Target, a DUF1579 family protein: MESDLNAAQPPRPGPEHAALAPFIGRWRTSGQVLASGSAPALEIAGVDEYEWLPGGFFLLHRVDVRIGGEPARALEIIGWDAGRGTYFMRSFDDQGNAGEMQARVHADGTWRFAGDTERFTGVFSDGGDTLTGRWERREGDEWLPWMDVHLTKGDG
Starting binder, a 63-residue minibinder: MEEVTPSMLRALRKPYERLLAEARARLANSGGDSDEEKAEIRARIASVEHELRVLDEMERAQR

The two are predicted to dock like this:
């Protein structure tokens, strides 16, 4: 009788956790909040860093950017929610707020993060060294381009 | 009631508030500007106020 197998096998990350690996690294971030009417575009610039938490199940994402010259810093945790069959992201910002989004990766490698009024579409390119993304926001019944970002991997 | 606000959404408020304050100060000091220049300042104020209202609406919708 084989009775003690459970003691020898700690849990390990699966394919859904491994799919998060392209985010890992330190990224130089550039982009803009798009101009809107006579409101000027705002520059986005800074650093995004993703690392594995111990165990390899969750990403820790550090946001350290400036938007229109104003600092914006946050921590985000990204993980796999097997019960929903989606990824989650939980955020904690420098203004005392917490937030959440759901995310999916499509078969072509496109990532989509979504809330009720905003959504992000991101695509890795250049062998995984570039992440290009677009935020959209909902105004009434329309989804409008809102922010564009371009992340390049390296010490920047 | 639980608020769910992405960090990027809240990060936009300060830059727009700063732009609004600057544009209002510019308008208050525009006595020597042409009517066209004043109208451009007012249009900027209106557009930045619109952006802040959109942020307010997005925050409310996430509750």
């Amino acid at each position: 009788m084989e009775s003690d197998l459970n003691a020898a096998q700690p849990p390990r990350p699966g394919p859904e956790h491994a799919a998060l690996a392209p985010f890992i690294g330190r990224w130089r971030t550039s982009g803009q909040v798009l101009a809107s009417g006579s409101a000027p575009a705002l520059e986005i610039a800074g650093v995004d860093e993703y690392e594995w938490l111990p165990g390899g199940f969750f990403l820790l994402h550090r946001v350290d950017v400036r938007i229109g010259g104003e600092p914006a810093r946050a921590l985000e945790i990204i993980g796999w929610d097997a019960g929903r069959g989606t990824y989650f992201m939980r955020s904690f910002d420098d203004q005392g707020n917490a937030g959440e989004m759901q995310a999916r990766v499509h078969a072509d490698g496109t990532w989509r993060f979504a809330g009720d009024t905003e959504r992000f579409t991101g695509v890795f390119s250049d062998g995984g060294d570039t992440l290009t993304g677009r935020w959209e926001r909902r105004e009434g019944d329309e989804w409008l381009p809102w922010m564009d970002v371009h992340l390049t991997k390296g010490d920047g | 009631m639980e608020e769910v606000t992405p960090s990027m959404l809240r990060a936009l408020r300060k830059p727009y508030e700063r732009l609004l304050a600057e544009a209002r100060a510019r308008l208050a000091n525009s006595g020597g500007d042409s009517d066209e220049e004043k109208a451009e300042i007012r249009a900027r104020i209106a557009s930045v106020e619109h952006e802040l209202r959109v942020l307010d609406e997005m925050e409310r919708a996430q509750r």

The target site is a broad, mostly β-stranded face. Its center is greasy, with Val33, Leu42, Ile67, Trp146 and Met147, while charged and polar residues such as Glu70, Asp93, Glu118 and Arg137 lie among and around them. A loop from Ser36 to Pro40 borders one side. The binder lays two helices across this face. In the first, Leu12 packed on the target's Ile67 and Trp146, Pro15 on Leu42 and Glu70, and Arg18 formed a salt bridge with Glu70. In the second, Ser47 hydrogen-bonded to the backbone of the target's Ser38, and Glu51 paired with Arg137. All structures and effects here are computed, the effects by comparing interface scores from a structure prediction model; nothing was measured.

The first variant carried Leu12Met plus Ala61Arg. Leu12 sat on the target's Ile67 and Trp146, whereas Ala61, late in helix 2, only grazed Asp116 and Thr117. Predicted affinity stayed about level, so neither change was kept. Met12 reached further, adding Val33 and Met147, and Arg61 packed on Thr117 but lay near the target's Arg138. The binder also shifted, and Arg10 lost its hydrogen bond to Asn97. Such losses may have offset the added packing.

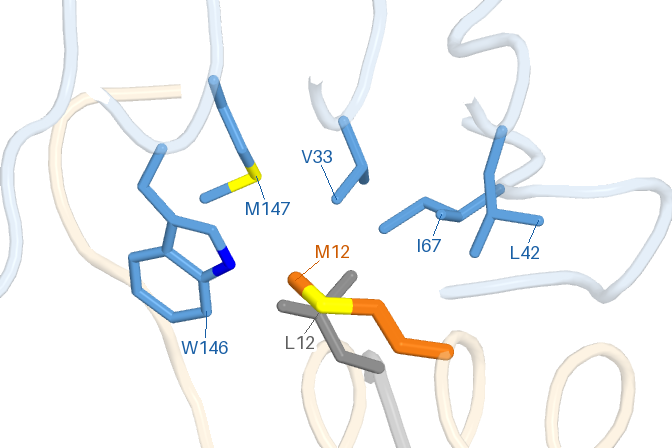
Leu12Met, with the old side chain in gray, the new one in orange and the target's Val33, Ile67, Trp146 and Met147 in blue. Each close-up shows one of several predicted models, with close polar atoms joined by dashes; the text follows the consensus of the predictions, so the two can differ.

Next came Leu9Glu plus Arg10Glu, on neighboring residues of helix 1. Leu9 had packed on the target's Trp146, and Arg10 had packed on and hydrogen-bonded to Asn97. The pair was computed to be neutral, and the working design stayed as it was. Glu9 lost the tryptophan and came near the target's Glu118, a like charge, while Glu10 made only loose contact. These losses would suggest a penalty, so the contacts do not explain the level result.

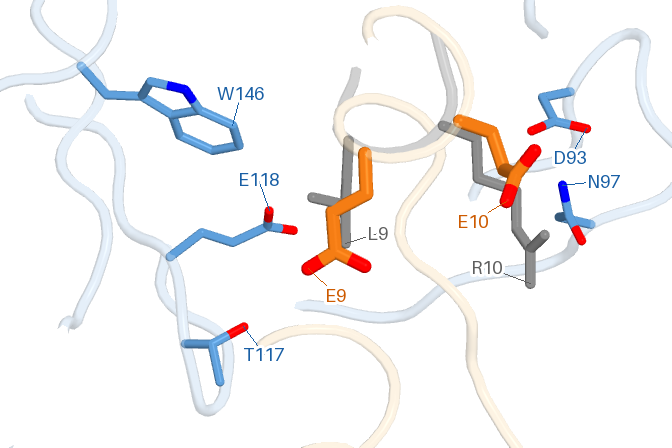
Leu9Glu plus Arg10Glu beside the target's Asn97, Glu118 and Trp146.

Glu3Gln plus Pro15Val followed. Glu3, in the leading loop, had no lasting contact with the target; Pro15 packed on Leu42 and Glu70. This variant was a better predicted binder, and both changes entered the working design. Val15 kept the old contacts and added Gly68, while Gln3 lightly touched a group that included Glu76 and Glu100. Nearby, Val4 now packed on Trp135 and Trp146. Removing a negative charge near these acids may have helped, but the two changes were not separated.

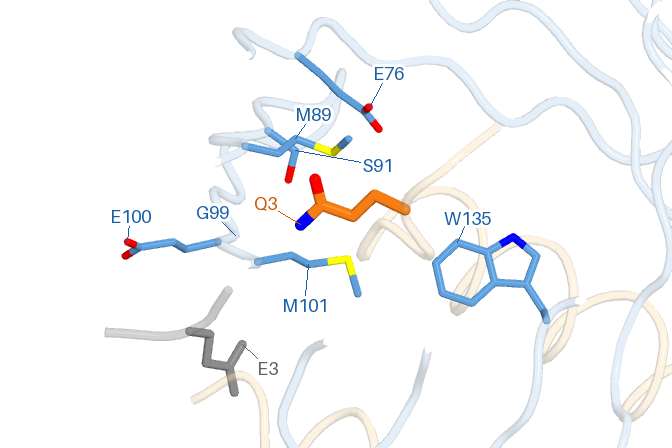
Glu3Gln near the target's Glu76, Glu100 and Met101, with the old binder laid onto the new pose.

Ser7Pro plus Ala61Ile came next. Ser7, in the first turn of helix 1, hydrogen-bonded to the backbone of the target's Arg73 and packed on Asp93; Ala61 brushed Thr117. Computed binding hardly moved, and the changes were dropped. Pro7 packed on Ala74 instead, and Ile61 settled on Thr117. The pose shifted, costing Val4 its two tryptophans while Met8 gained Trp135, a mixed exchange that fits a neutral result.

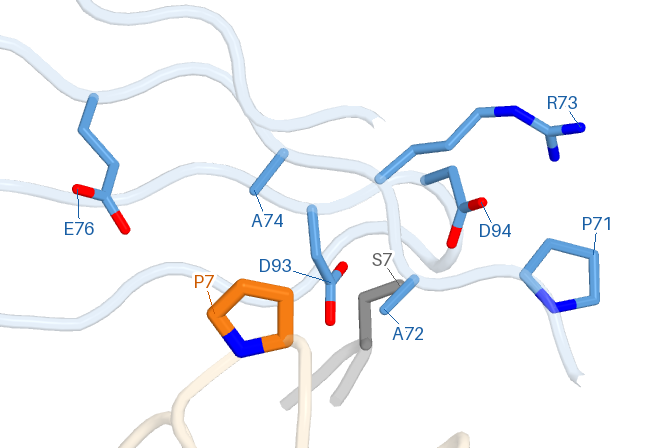
Ser7Pro near the target's Arg73, Ala74 and Asp93.

Another variant combined Arg10Asp with Val54Ile. In the working design Arg10 formed salt bridges with the target's Asp93 and Asp94, and Val54, in helix 2, packed on Arg137 and Glu139. The result was again near parity, and nothing was carried forward. Asp10 gave up the salt bridges and barely met Gln95, while Ile54 kept both of its predecessor's contacts. Ser7 gained a hydrogen bond to Asp94, which may have made up part of the loss.

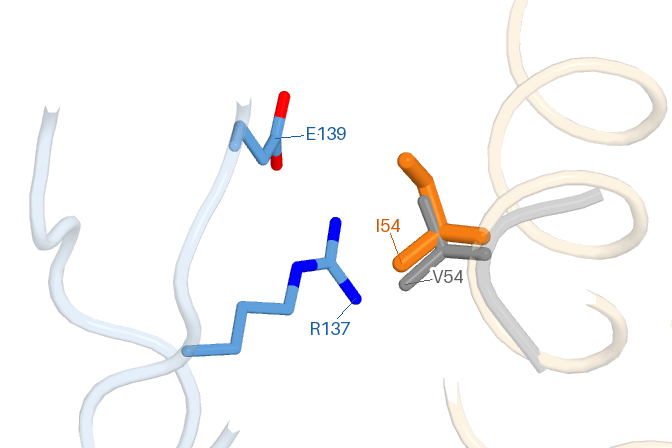
Val54Ile against the target's Arg137 and Glu139.

Met8Phe plus Ala43Glu tested a larger side chain in helix 1 and a charge in helix 2. Met8 had packed on the target's Ile67 and Met147, while Ala43 touched Ser38 only lightly. In silico the variant matched the working design without surpassing it, so neither change was retained. Phe8 held its old partners and added Val65 and Ala72, and Glu43 packed on Ser38. The extra contact brought no predicted gain, and the contacts do not show why.

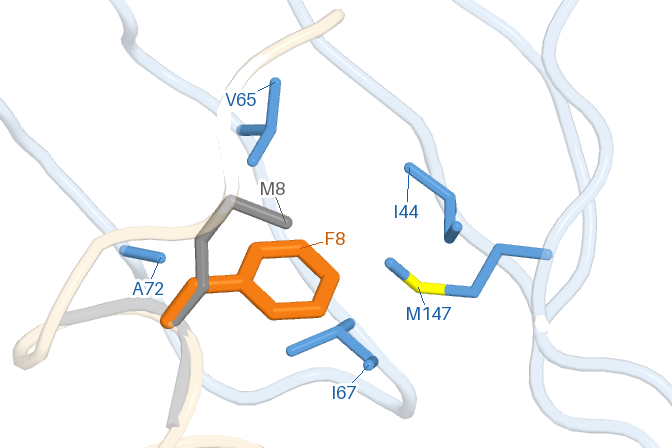
Met8Phe among the target's Val65, Ile67, Ala72 and Met147.

Leu12Met then returned, this time with Gln62Met. Leu12 now packed on the target's Val33, Ile67 and Trp146; Gln62, near the end of helix 2, only skimmed Glu118. The pair outperformed the working design in silico, and both changes were carried forward. Met12 kept all three contacts and added Met147, while Met62 still only skimmed Glu118. A long, flexible, nonpolar side chain plausibly suits the greasy center, yet the same Leu12Met had been neutral beside Ala61Arg, so the credit remains shared.

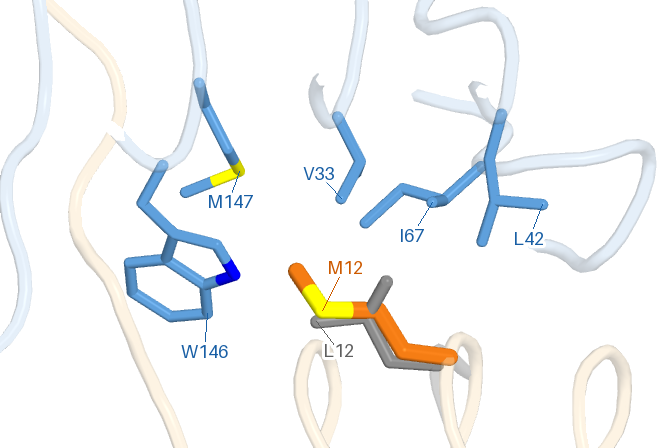
Leu12Met against the target's Val33, Ile67, Trp146 and Met147.

Gln3Lys plus Ala11Met was next. Gln3 packed on the target's Glu76 and Met101, and Ala11, in helix 1, packed on Glu70. This was a poorer predicted binder, and the working design stood. Lys3 lost its firm packing for loose contacts that included Glu100 and Glu118, and Met11 still rested on Glu70. Met1 also lost its packing on Phe23 and Tyr50. The lysine's positive charge should have suited the nearby acids, so charge alone does not explain the drop.

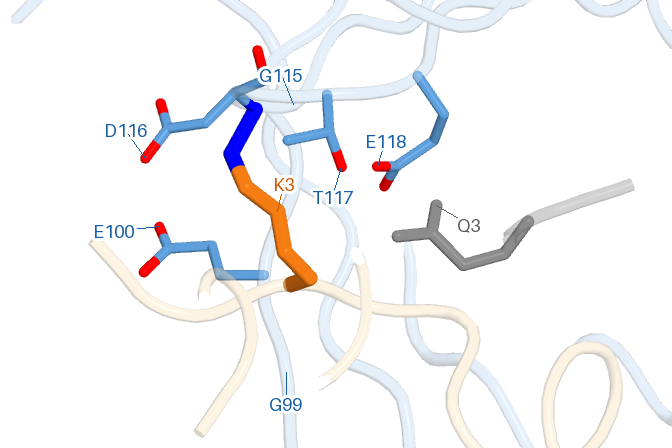
Gln3Lys near the target's Glu100 and Glu118, with the old binder laid onto the new pose.

Arg10Met plus Leu55Ala followed. Arg10 now hydrogen-bonded to and packed on the target's Gln95, while Leu55 in helix 2 barely reached Trp146. Predicted affinity was essentially unchanged, and both changes were set aside. Met10 kept the packing without the hydrogen bond, and Ala55 had no lasting contact. Met1 traded Phe23 and Tyr50 for Ile44, Val65 and a backbone hydrogen bond to Asp48. Little was lost at either changed position, consistent with the flat result.

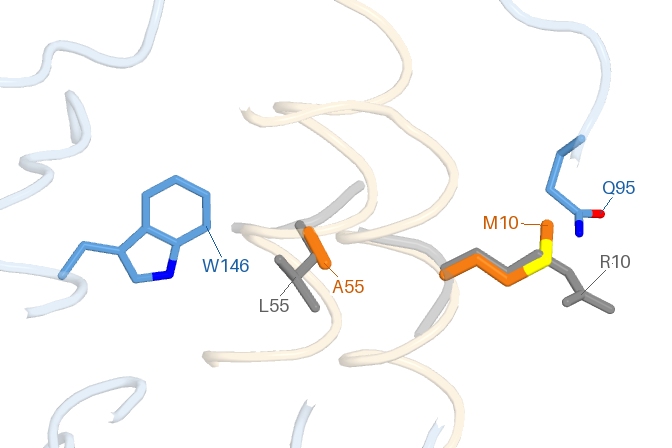
Arg10Met and Leu55Ala beside the target's Gln95 and Trp146.

In Arg44Met plus Arg63Val, two arginines became nonpolar. Arg44, in helix 2, hydrogen-bonded to the backbone of the target's Ser38 and packed on Ser38 and Pro40; Arg63, at the chain's end, had no lasting contact. The variant was computed to be about as good as the working design, which was left unchanged. Met44 kept only Pro40, and Val63 touched nothing steadily. Packing on the proline may have covered much of what the lost polar contact had supplied.

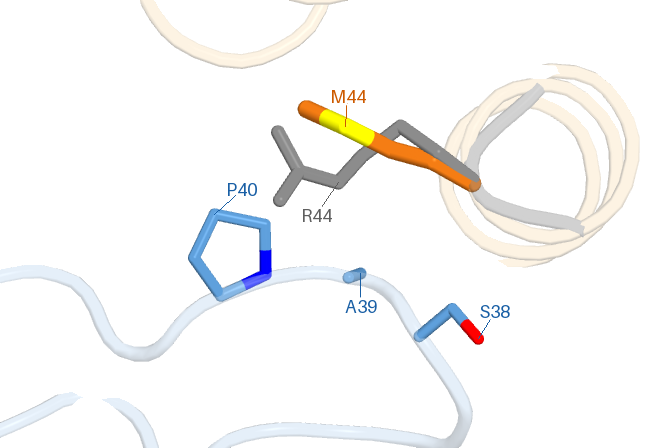
Arg44Met over the target's Ser38 and Pro40.

Glu2Arg plus Arg44Tyr changed the leading loop and the same helix 2 position. Glu2 lay near the target's Asp48, a like charge, and Arg44 made the contacts just described. Computed binding was again level, so neither change was adopted. Arg2 formed a salt bridge with Asp48 and packed on His61 and Val63, and Tyr44 still packed on Ser38 and Pro40. The improved charge match brought no net predicted gain, perhaps because Met1 lost Tyr50 and Glu51 lost its packing on Ser36.

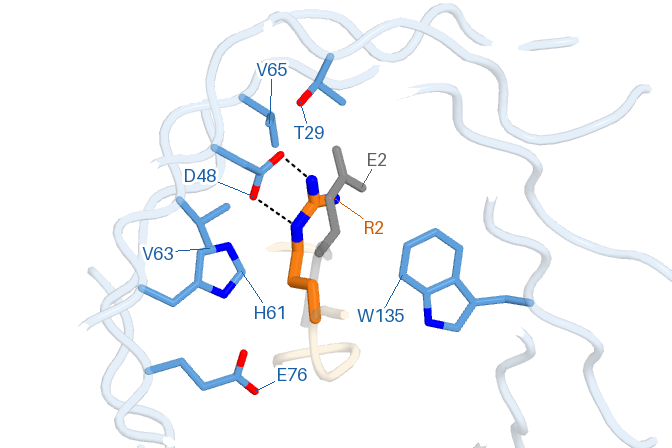
Glu2Arg near the target's Asp48, His61 and Val63.

Lys14Ile plus His50Arg altered one polar contact on each helix. Lys14 packed on and formed a salt bridge with the target's Glu70; His50 hydrogen-bonded to Glu139. Predicted affinity fell sharply, and the changes were rejected. Ile14 packed on Ile67 and Glu70 but could not pair with the acid's charge, and Arg50 had no lasting contact. Losing both polar links is a plausible cause, though the share of each cannot be told.

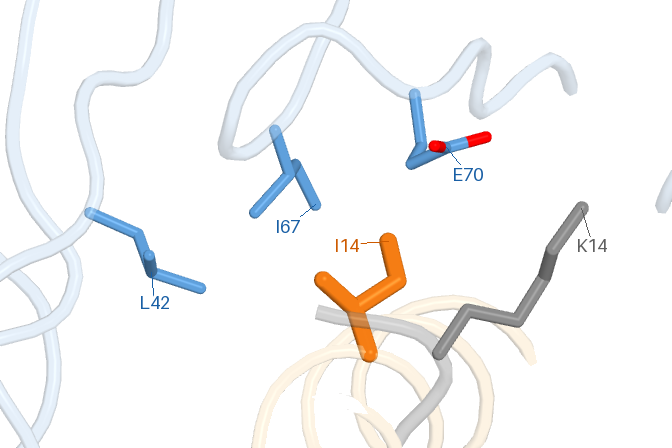
Lys14Ile near the target's Ile67 and Glu70.

Glu2Pro plus Gln3Gly reshaped the leading loop. Glu2 sat close to the target's Asp48, and Gln3 packed on Glu76 and Met101. The outcome was roughly even, and the working design kept its own residues. Pro2 packed on Phe113 and Phe120, while Gly3, having no side chain, made only loose contacts. Met1 lost Phe23, Tyr50 and Phe113, so the new nonpolar contacts at position 2 may simply have replaced those lost next door.

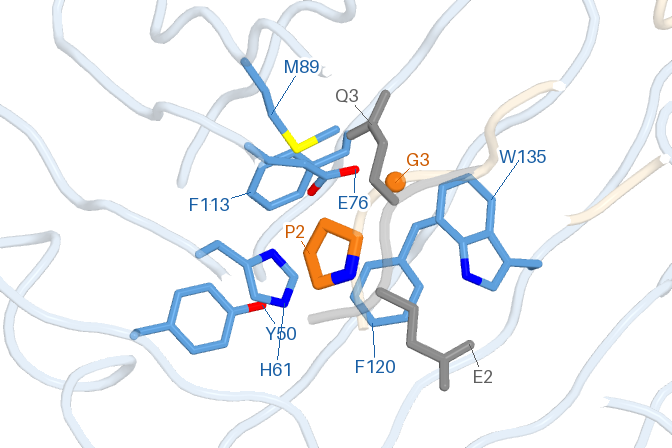
Glu2Pro plus Gln3Gly among the target's Glu76, Phe113 and Phe120.

Glu2Asp plus Ala43Gly shortened two side chains. Glu2 was still near the target's Asp48, and Ala43 still only brushed Ser38. The pair was computed to be neither favorable nor unfavorable, and it was not kept. Asp2 hydrogen-bonded to Tyr50 and His61 but came near Glu76, another acid; Gly43 brushed Ser38 as before. The new hydrogen bonds may have been balanced by that like charge and by Met1 leaving Phe23 and Tyr50.

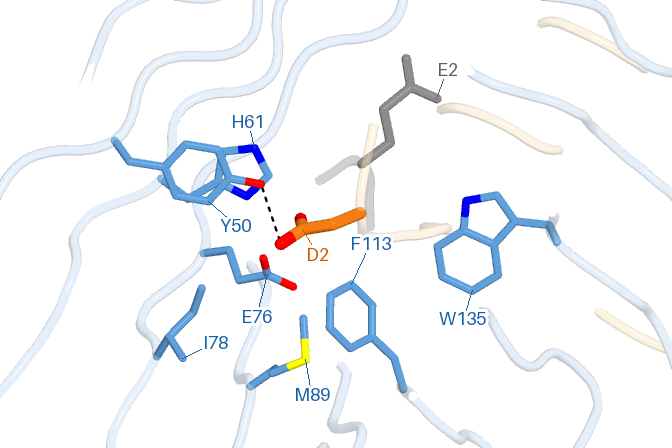
Glu2Asp near the target's Tyr50, His61 and Glu76.

Gln3Lys reappeared, now with Ser47Pro. Gln3 packed on the target's Glu76 and Met101; Ser47, within helix 2, hydrogen-bonded to the backbone of Ser38 and packed on Ser38 and Ala39. This variant was a far poorer predicted binder and was discarded. Lys3 formed a salt bridge with Glu118, yet Pro47 kept only Ala39. Proline lacks the backbone hydrogen that helices use for bonding, which may account for part of the cost, though the lysine came with it.

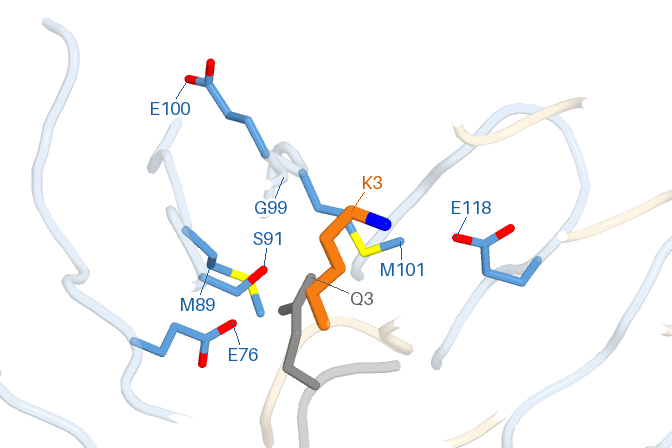
Gln3Lys near the target's Glu76, Met101 and Glu118.

Met12Tyr plus Leu55Lys put an aromatic ring in the greasy center and a charge in helix 2. Met12 packed on the target's Val33, Ile67, Trp146 and Met147, while Leu55 barely reached Trp146. The variant badly underperformed in silico, and the working design remained. Tyr12 hydrogen-bonded to Trp146 and gained Leu42 but lost Ile67 and Met147; Lys55 lay near Arg137, a like charge. Either change could have contributed to the fall.

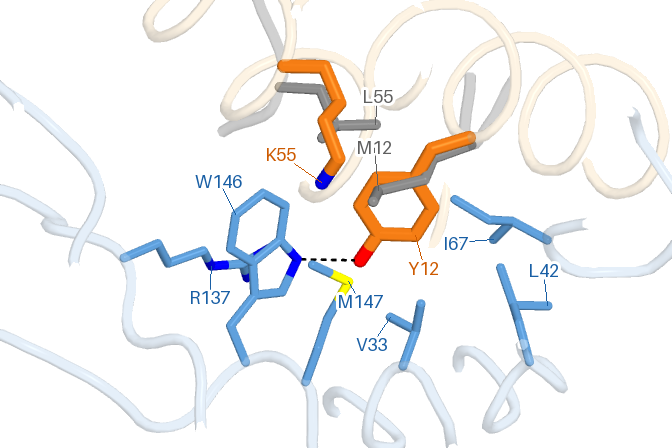
Met12Tyr and Leu55Lys near the target's Ile67, Arg137, Trp146 and Met147.

Gln3Met plus Lys14Val revisited two positions. Gln3 had its usual packing on the target's Glu76 and Met101, and Lys14 its salt bridge with Glu70. Predicted affinity held steady, and neither change was taken up. Met3 packed widely, from Glu76 and Met89 to Met101, whereas Val14 kept contact with Glu70 but not the salt bridge. The broader packing may have paid for the lost charge pair, which Arg18 still partly covered.

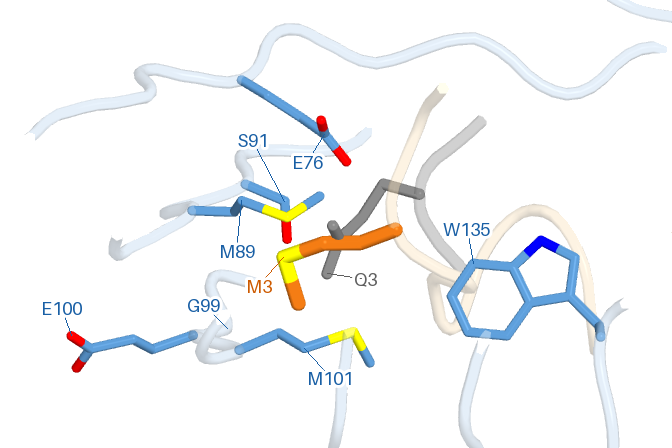
Gln3Met among the target's Glu76, Met89 and Met101.

Ala11Met plus Leu19His changed two helix 1 residues. Ala11 packed on the target's Glu70, and Leu19 on Pro40. Computed binding went down by a large margin, and the working design was left intact. Met11 again packed on Glu70, but His19 only grazed Pro40 and Leu42, and Arg10 lost its contacts with Gln95. Replacing a nonpolar side chain with a more polar one beside a proline is a likely contributor, though Met11 is not cleared.

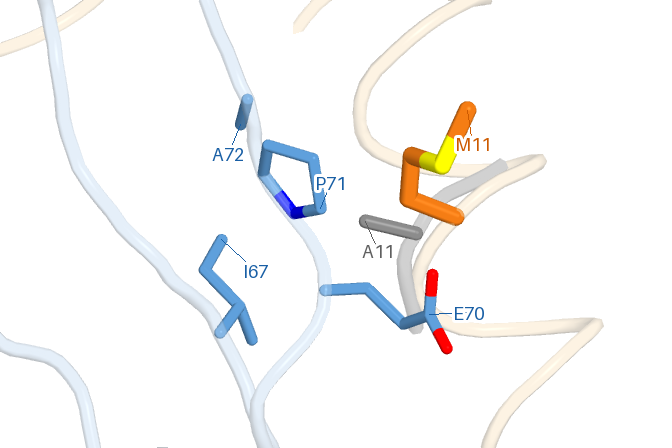
Ala11Met near the target's Ile67, Glu70 and Ala72.

The overall best was therefore the starting binder with Glu3Gln, Pro15Val, Leu12Met and Gln62Met, a better predicted binder than the start: MEQVTPSMLRAMRKVYERLLAEARARLANSGGDSDEEKAEIRARIASVEHELRVLDEMERAMR

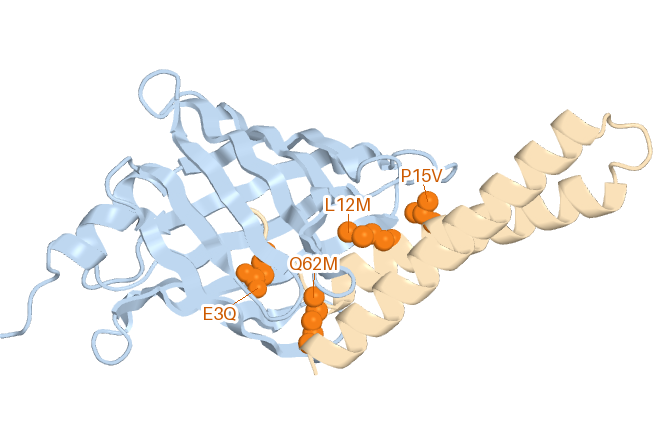
The whole final complex, with the target in pale blue, the binder in pale orange and the side chains that differ from the start as orange spheres.

The predictions favor a binder whose first helix fills the target's greasy center. Position 12 carries much of that contact and appears to want a flexible nonpolar side chain: methionine touched Val33, Ile67, Trp146 and Met147, while tyrosine came with a large loss. Valine at 15 fits over Leu42 and Gly68, and leucine at 19 suits Pro40 better than histidine seemed to. Around Glu70, positive charge at 14 and 18 is a sensible match, although valine at 14 was tolerated in one pairing.

On the second helix, the favored pattern is polar: serine at 47 for the Ser38 backbone, histidine at 50 for Glu139, and glutamate at 51 for Ser36 and Arg137. Position 44 accepted arginine, methionine or tyrosine, and position 10 was similarly forgiving. In the leading loop, glutamine at 3 served well, methionine and glycine were tolerated in their pairings, and lysine accompanied a loss both times.

The predictions advise against proline within helix 2, lysine at 55 near Arg137, and methionine at 11, which twice accompanied a loss. Because every variant paired two changes, these cautions apply to combinations first and to single residues only tentatively. New contacts alone were also a poor guide: several variants gained them without any predicted improvement.